# Fitting a minibinder to a Streptomyces DciA protein

The binder covers a mostly helical surface of a DciA family protein from Streptomyces, where nonpolar side chains lie beside a few polar and charged ones. Nothing here was measured: all structures and binding effects are computational predictions.

Target: MTMALSRPDWFDDLDAWWRTALGVEASSHLEPLGVDTEGRLHLRGITVAWAAQATVLSAALTARLNAALPPPAQITGIVVRPAPE

Starting binder, 78 residues: QDAAFDIFERLQARFYARFRRRNGDDDEDAEEALAEVVEEIPEEEIEELRRLVDGPGLDQFHRIFLEVLLRLIRRRRA

Folding the sequences together gives this model.
């Protein structure tokens, strides 16, 4: 355990927005966990393949999310955690 | 509509196959799998991708994936 995560005020809106922004399939396979002290959003992929796909898309997802978040909310990046199994 | 989803499925399946072939479980394997898809995509599919990425019927995740592929293709073949 090397990283502390927090849930900013906008984070509750993220869960509902996440399904709308990404569609049902992607939002059900990528779970937002929280934001670290460097401002990065942590995601967990339900499978190794989904985690790998989110990893290669992380820069584009960061840009898309920042465009949708209400100012001054913003993230500095995305960290994808490996699937538990 | 159907064509855009079909090209997405084909490219996603190639990515997963490359990733799995590498016994992939880390970021380097994922990035290398994507690079292989980019290197192997024939010009005909690049043109198909260009026509279809902005088309109706794609959800945002599918569109993001295809846009990332197009960006990488342009950088390698510029």

Each step mutates the parent, the best design so far. Mutations always belong to the binder, and target residues are identified as such.

## Helix 1 and its surroundings

Step 1 is F15Y+A30S. F15 in helix 1 rests on target A52, Q53 and V56, while A30 in helix 2 grazes A52 and V56. Would this variant be a stronger or a weaker candidate for binding?

Result: Much weaker, the prediction says. No reliable bound arrangement emerges. Both mutations bring hydroxyls to a largely nonpolar patch, which may be costly, but neither can be singled out.

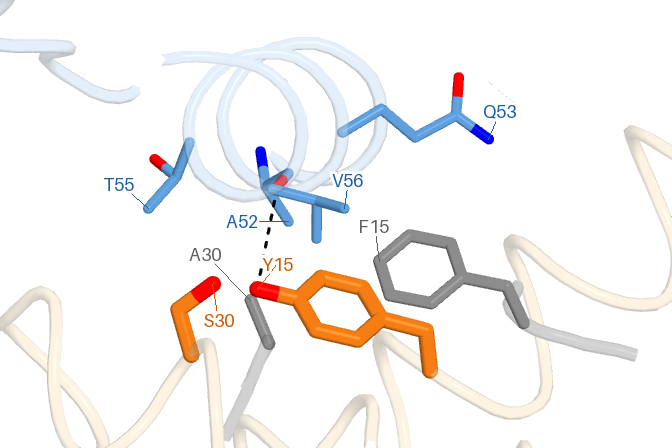
F15Y+A30S near target A52, Q53, T55 and V56, with old side chains gray, new ones orange and target residues blue. Here and below, any dashes link polar atoms that lie close in one sampled model; the text counts only contacts that most of the models share.

Step 2 is E9R+F19V. E9 has no lasting target contact, and F19 lies against target V48 and A52. What is the verdict?

Result: Highly beneficial in the model, so this becomes the parent. R9 forms a salt bridge with target E25, and V19 keeps only A52. Binder D59 gains target L22 and G23, and Q60 gains W17. Charge pairing, reduced bulk or both could be responsible.

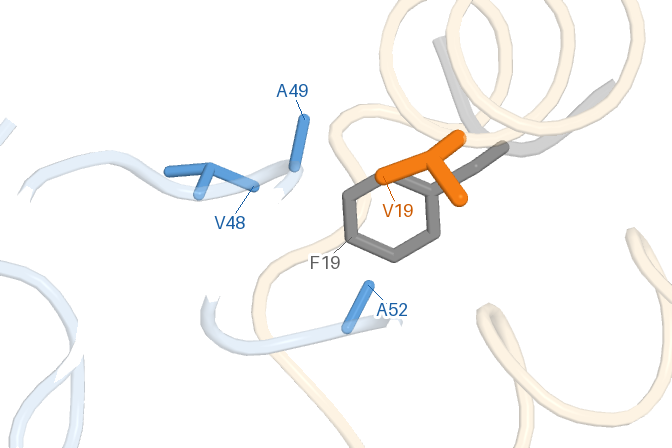
F19V beside target V48, A49 and A52.

## Contacts from helices 4 and 2

Step 3 is I64L. In helix 4, I64 nestles against target L57, A60, L61 and R64. Is this a neutral change for binding?

Result: No, it is predicted to be very detrimental. The leucine reaches only target L61, and binder E67 loses its salt bridge to R64. The two side chains are equal in size, so isoleucine's branching near the backbone probably supplies the fit.

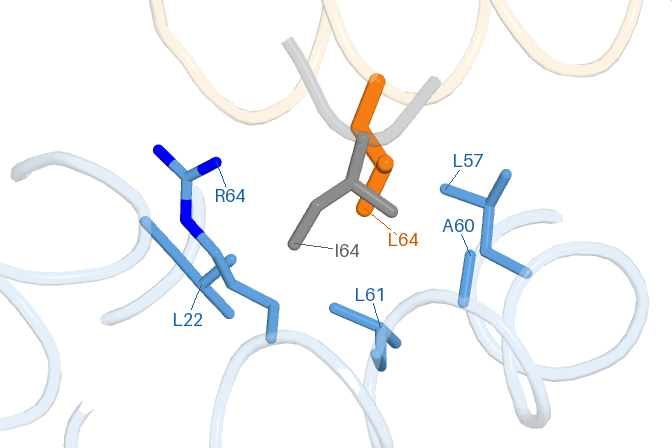
I64L among target L22, L57, A60, L61 and R64.

Step 4 is D27K. In helix 2, D27 touches target T55. Good or bad for binding?

Result: Good, by prediction, and K27 joins the parent. It still touches T55, while binder V19 picks up target V48 and binder D25 gains A51 and A52. Lysine finds no charged partner, so the benefit may come indirectly from better seating of nearby residues.

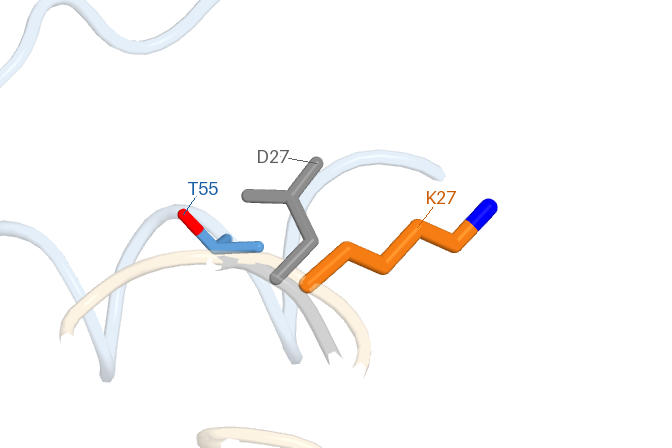
D27K next to target T55.

## Around target V48 to V56

Step 5 is F15Y+Y16L+A30V. F15 covers target A52, Q53 and V56, Y16 touches A49, and A30 touches A52. Stronger candidate or weaker?

Result: Far weaker, as modelled. Y15 hydrogen-bonds to the target A52 backbone, L16 adds Q53 and V30 adds T55. Yet binder V19 loses V48, and D25 loses A51 and A52. Added bulk at 15 or 30 may displace these neighbours.

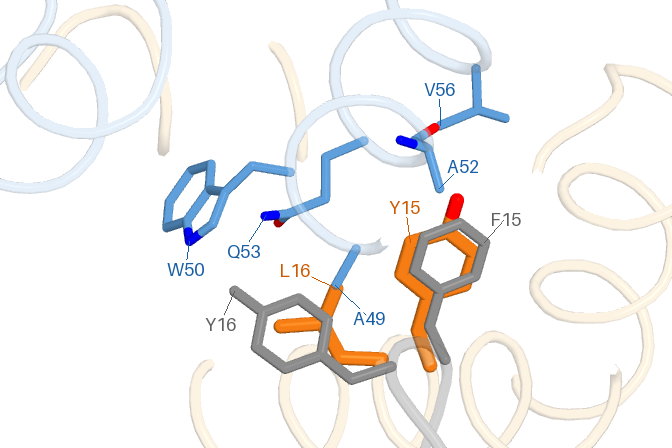
F15Y+Y16L with target A49, W50, A52, Q53 and V56.

Step 6 is V19Y. V19 sits against target V48 and A52. What verdict would you give?

Result: Strongly detrimental in the prediction. Y19 retains only A52, and binder D25 loses target A51, A52 and its hydrogen bond to the A83 backbone. A ring here probably crowds the D25 loop, consistent with the earlier gain when F19 was replaced.

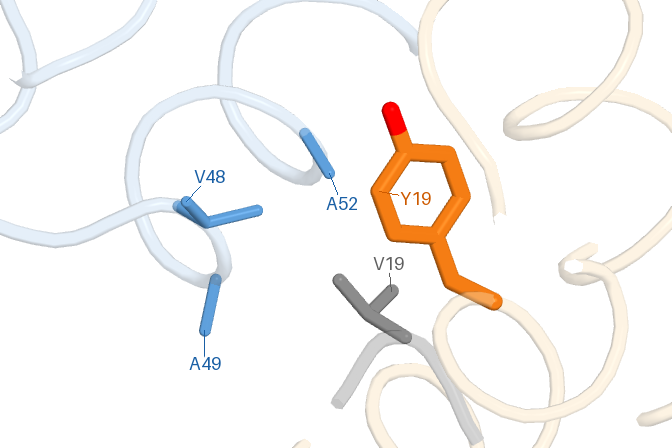
V19Y beside target V48, A49 and A52.

## The binder's loops and nearby helices

Step 7 is D25S+D59Y+F61T. D25 holds target A51, A52 and A83, and D59 touches L22 and G23. F61 in helix 4 fills a pocket of target L22, A26, L30, W50, Q53 and L57. Is this combination neutral?

Result: No, computed binding is far worse. S25 adds target V48 but lacks the A83 bond, Y59 only brushes L22, and T61 touches just A26. Emptying the pocket is a likely cause, though it is not tested alone.

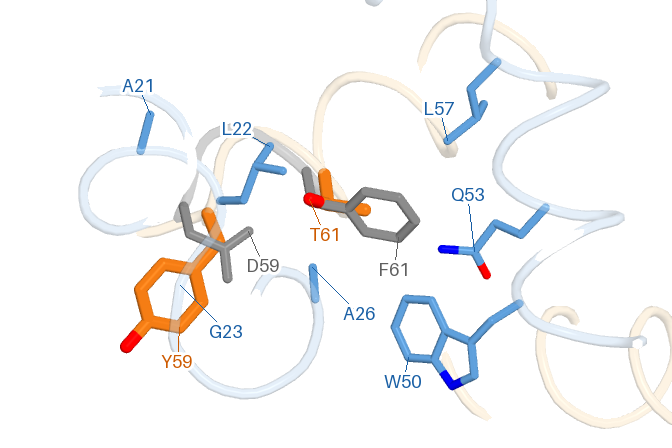
F61T+D59Y near target A21, L22, G23, A26, W50, Q53 and L57.

Step 8 is G24S. This loop glycine makes only glancing contact with target V48. Good or bad for binding?

Result: Neither, the model suggests, and the parent stays. S24 is equally marginal, so a small side chain here apparently changes little.

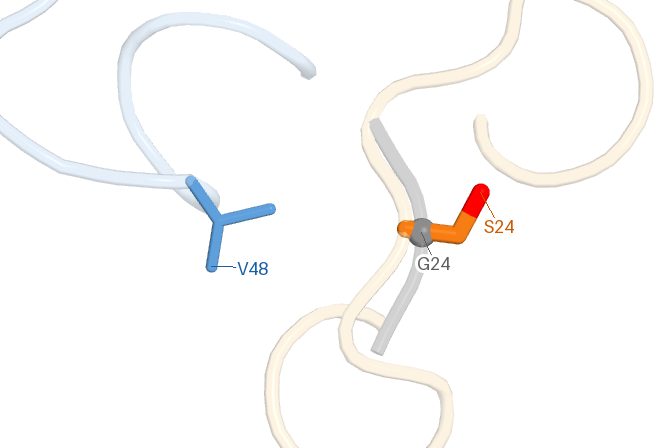
G24S near target V48.

Step 9 is Y16V+V19Y. Y16 touches target A49, and V19 touches V48 and A52. Would you expect a stronger or a weaker candidate?

Result: Weaker, according to the prediction. V16 keeps A49, but Y19 again loses V48 and binder D25 again loses its hold. The setback is smaller than with V19Y alone, hinting that valine at 16 helps.

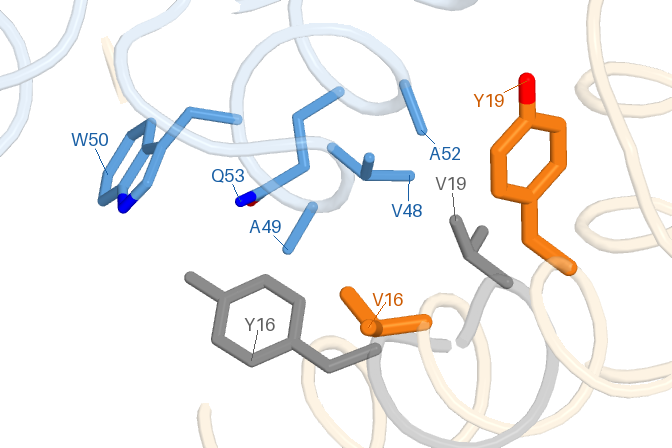
Y16V+V19Y with target V48, A49, W50, A52 and Q53.

Step 10 is A30D. The methyl group of A30 meets target A52. Your verdict?

Result: Detrimental, as computed. D30 still touches A52, but binder V19 loses V48, and D25 loses A51 and A52. This close nonpolar contact probably suits neither extra size nor charge.

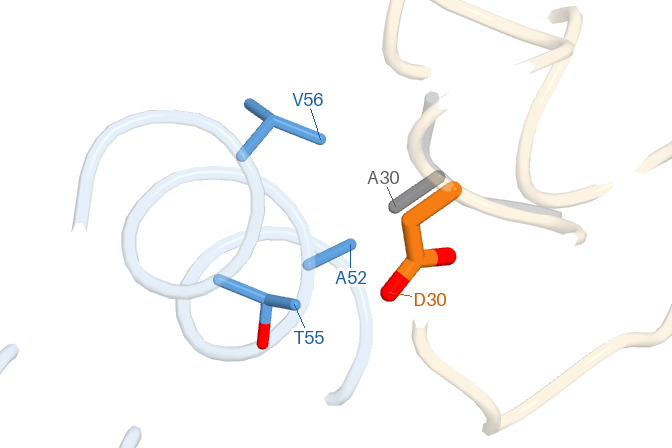
A30D near target A52, T55 and V56.

## Charged contacts and the pocket

Step 11 is R9Y+D25Y+E67K. R9 and E67 form salt bridges with target E25 and R64 respectively, while binder D25 holds A51, A52 and A83. Is binding unaffected?

Result: No, it is predicted to suffer greatly. Y9 and K67 make no lasting target contact. Y25 lies on target V48, A51 and P82 and hydrogen-bonds to the R81 backbone. Losing both salt bridges plausibly outweighs these new contacts.

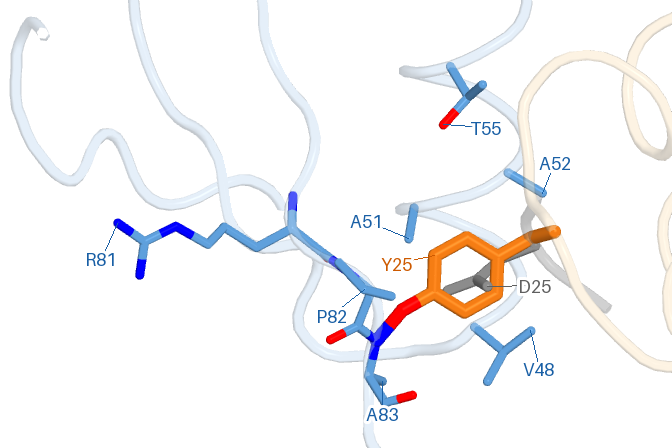
D25Y among target V48, A51, A52, T55, R81, P82 and A83.

Step 12 is L34R+F61W. L34 in helix 2 leans on target V56, and F61 occupies the pocket beside target W50. Good or bad?

Result: Very bad for modelled binding. R34 hydrogen-bonds to the V56 backbone, and W61 adds target A54, L61 and a hydrogen bond to Q53. However, binder V19 loses V48, and D59 loses L22 and G23. An oversized ring or a charge beside V56 may shift the binder.

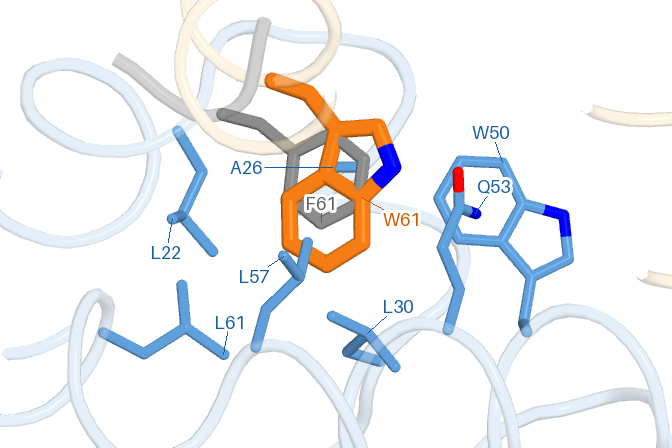
F61W among target L22, A26, L30, W50, Q53, L57 and L61.

Step 13 is D25M+D59E+R63A. D25 holds target A51, A52 and A83, D59 touches L22 and G23, and R63 skims R64. Stronger or weaker?

Result: Much weaker, by prediction. M25 keeps only A52, and A63 has no stable contact. E59 hydrogen-bonds to the backbone of target V24 and E25 but leaves L22. Losing the A83 bond may matter, though the mutations cannot be separated.

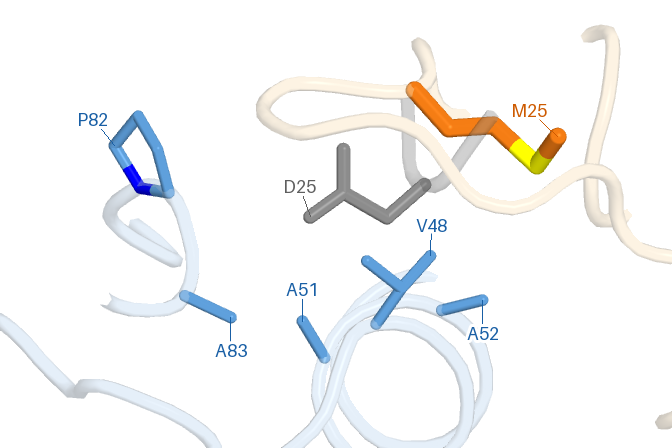
D25M with target V48, A51, A52, P82 and A83.

Step 14 is Y16V+E39D+Q60E. Y16 touches target A49, and E39 has no regular target partner. Q60 lies against target W17, A21 and L22 and hydrogen-bonds to R64. What is the verdict here?

Result: Beneficial in the prediction, and all three enter the parent. V16 keeps A49, and D39 stays out of contact. E60 preserves the packing and turns the R64 hydrogen bond into a salt bridge. That pairing is a plausible reason, though V16 may contribute.

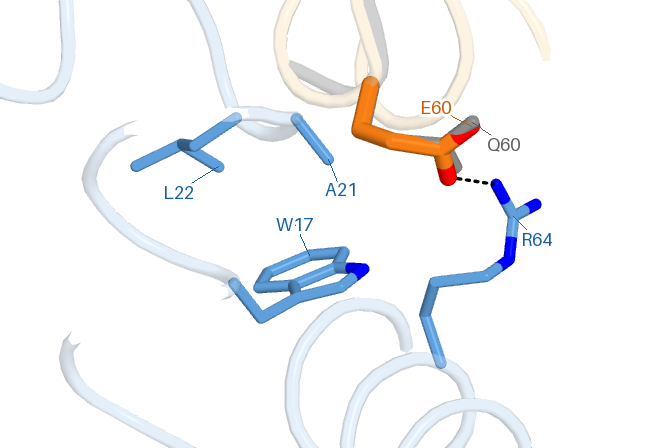
Q60E beside target W17, A21, L22 and R64.

Step 15 is R9Y+A30Y. R9 pairs with target E25, and A30 touches A52. Is this pair neutral?

Result: No, the model finds it highly detrimental. Y9 offers E25 a hydrogen bond in place of the salt bridge. Y30 reaches target T55, while binder V19 and D25 both lose V48. Lost charge pairing and crowding at 30 may each play a part.

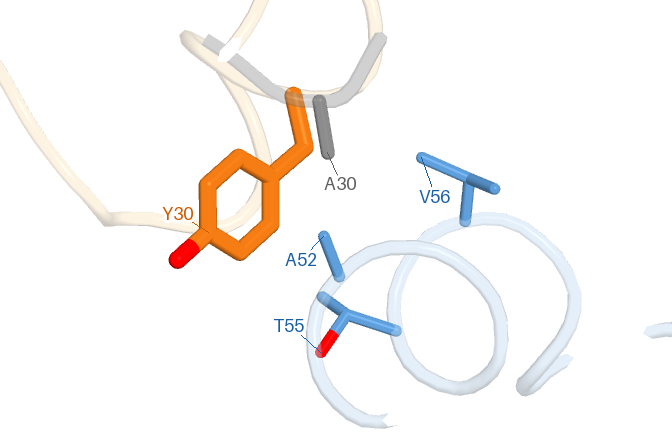
A30Y near target A52, T55 and V56.

Step 16 is F61Y. F61 fills its pocket and makes a backbone hydrogen bond with target L22. Good or bad for binding?

Result: Bad, as predicted by the model. Y61 keeps most of the packing and hydrogen-bonds to target Q53, but the L22 backbone bond goes, and binder E60 loses A21. Accommodating the hydroxyl probably nudges this stretch of the binder out of place.

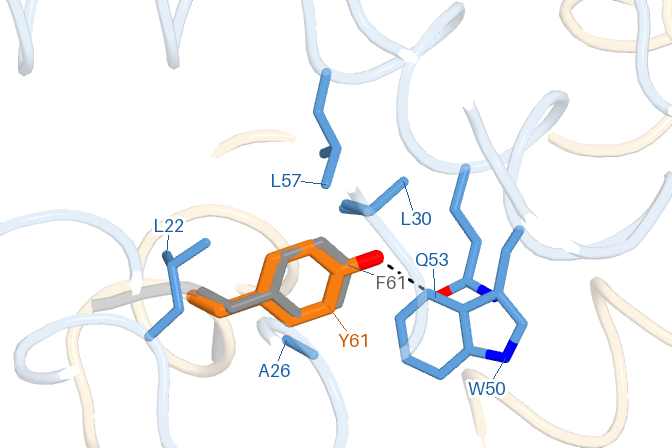
F61Y among target L22, A26, L30, W50, Q53 and L57.

## The whole interface

The best design comes from step 14 and carries E9R+Y16V+F19V+D27K+E39D+Q60E. Its predicted binding is far better than the starting binder's, and its interface is modelled with confidence.

Final binder: QDAAFDIFRRLQARFVARVRRRNGDDKEDAEEALAEVVDEIPEEEIEELRRLVDGPGLDEFHRIFLEVLLRLIRRRRA

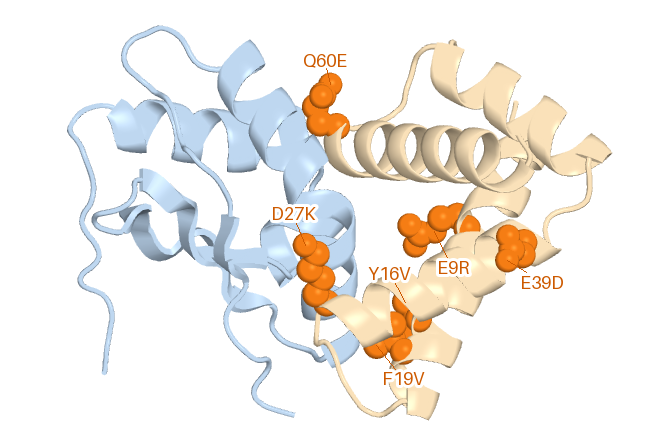
The final complex, with the target pale blue, the binder pale orange and side chains that differ from the start as orange spheres.

The predictions favor a nonpolar core of closely matched shape: F61 in the pocket by target W50, I64 against target L57 and L61, and F15 and L34 on target V56. Along target V48 to A52, they favor compact V16, V19 and A30, with binder D25 reaching the A83 backbone and K27 beside T55. At the edges they favor complementary charges, with R9 facing target E25, and E60 and E67 facing target R64.

The clearest things to avoid are tyrosine at 19 or 61, leucine at 64 and aspartate at 30, each unfavorable alone in the predictions. Most other preferences rest on combined mutations and are less certain. A new hydrogen bond or a larger side chain is no sure gain here, especially when neighbouring residues lose their contacts.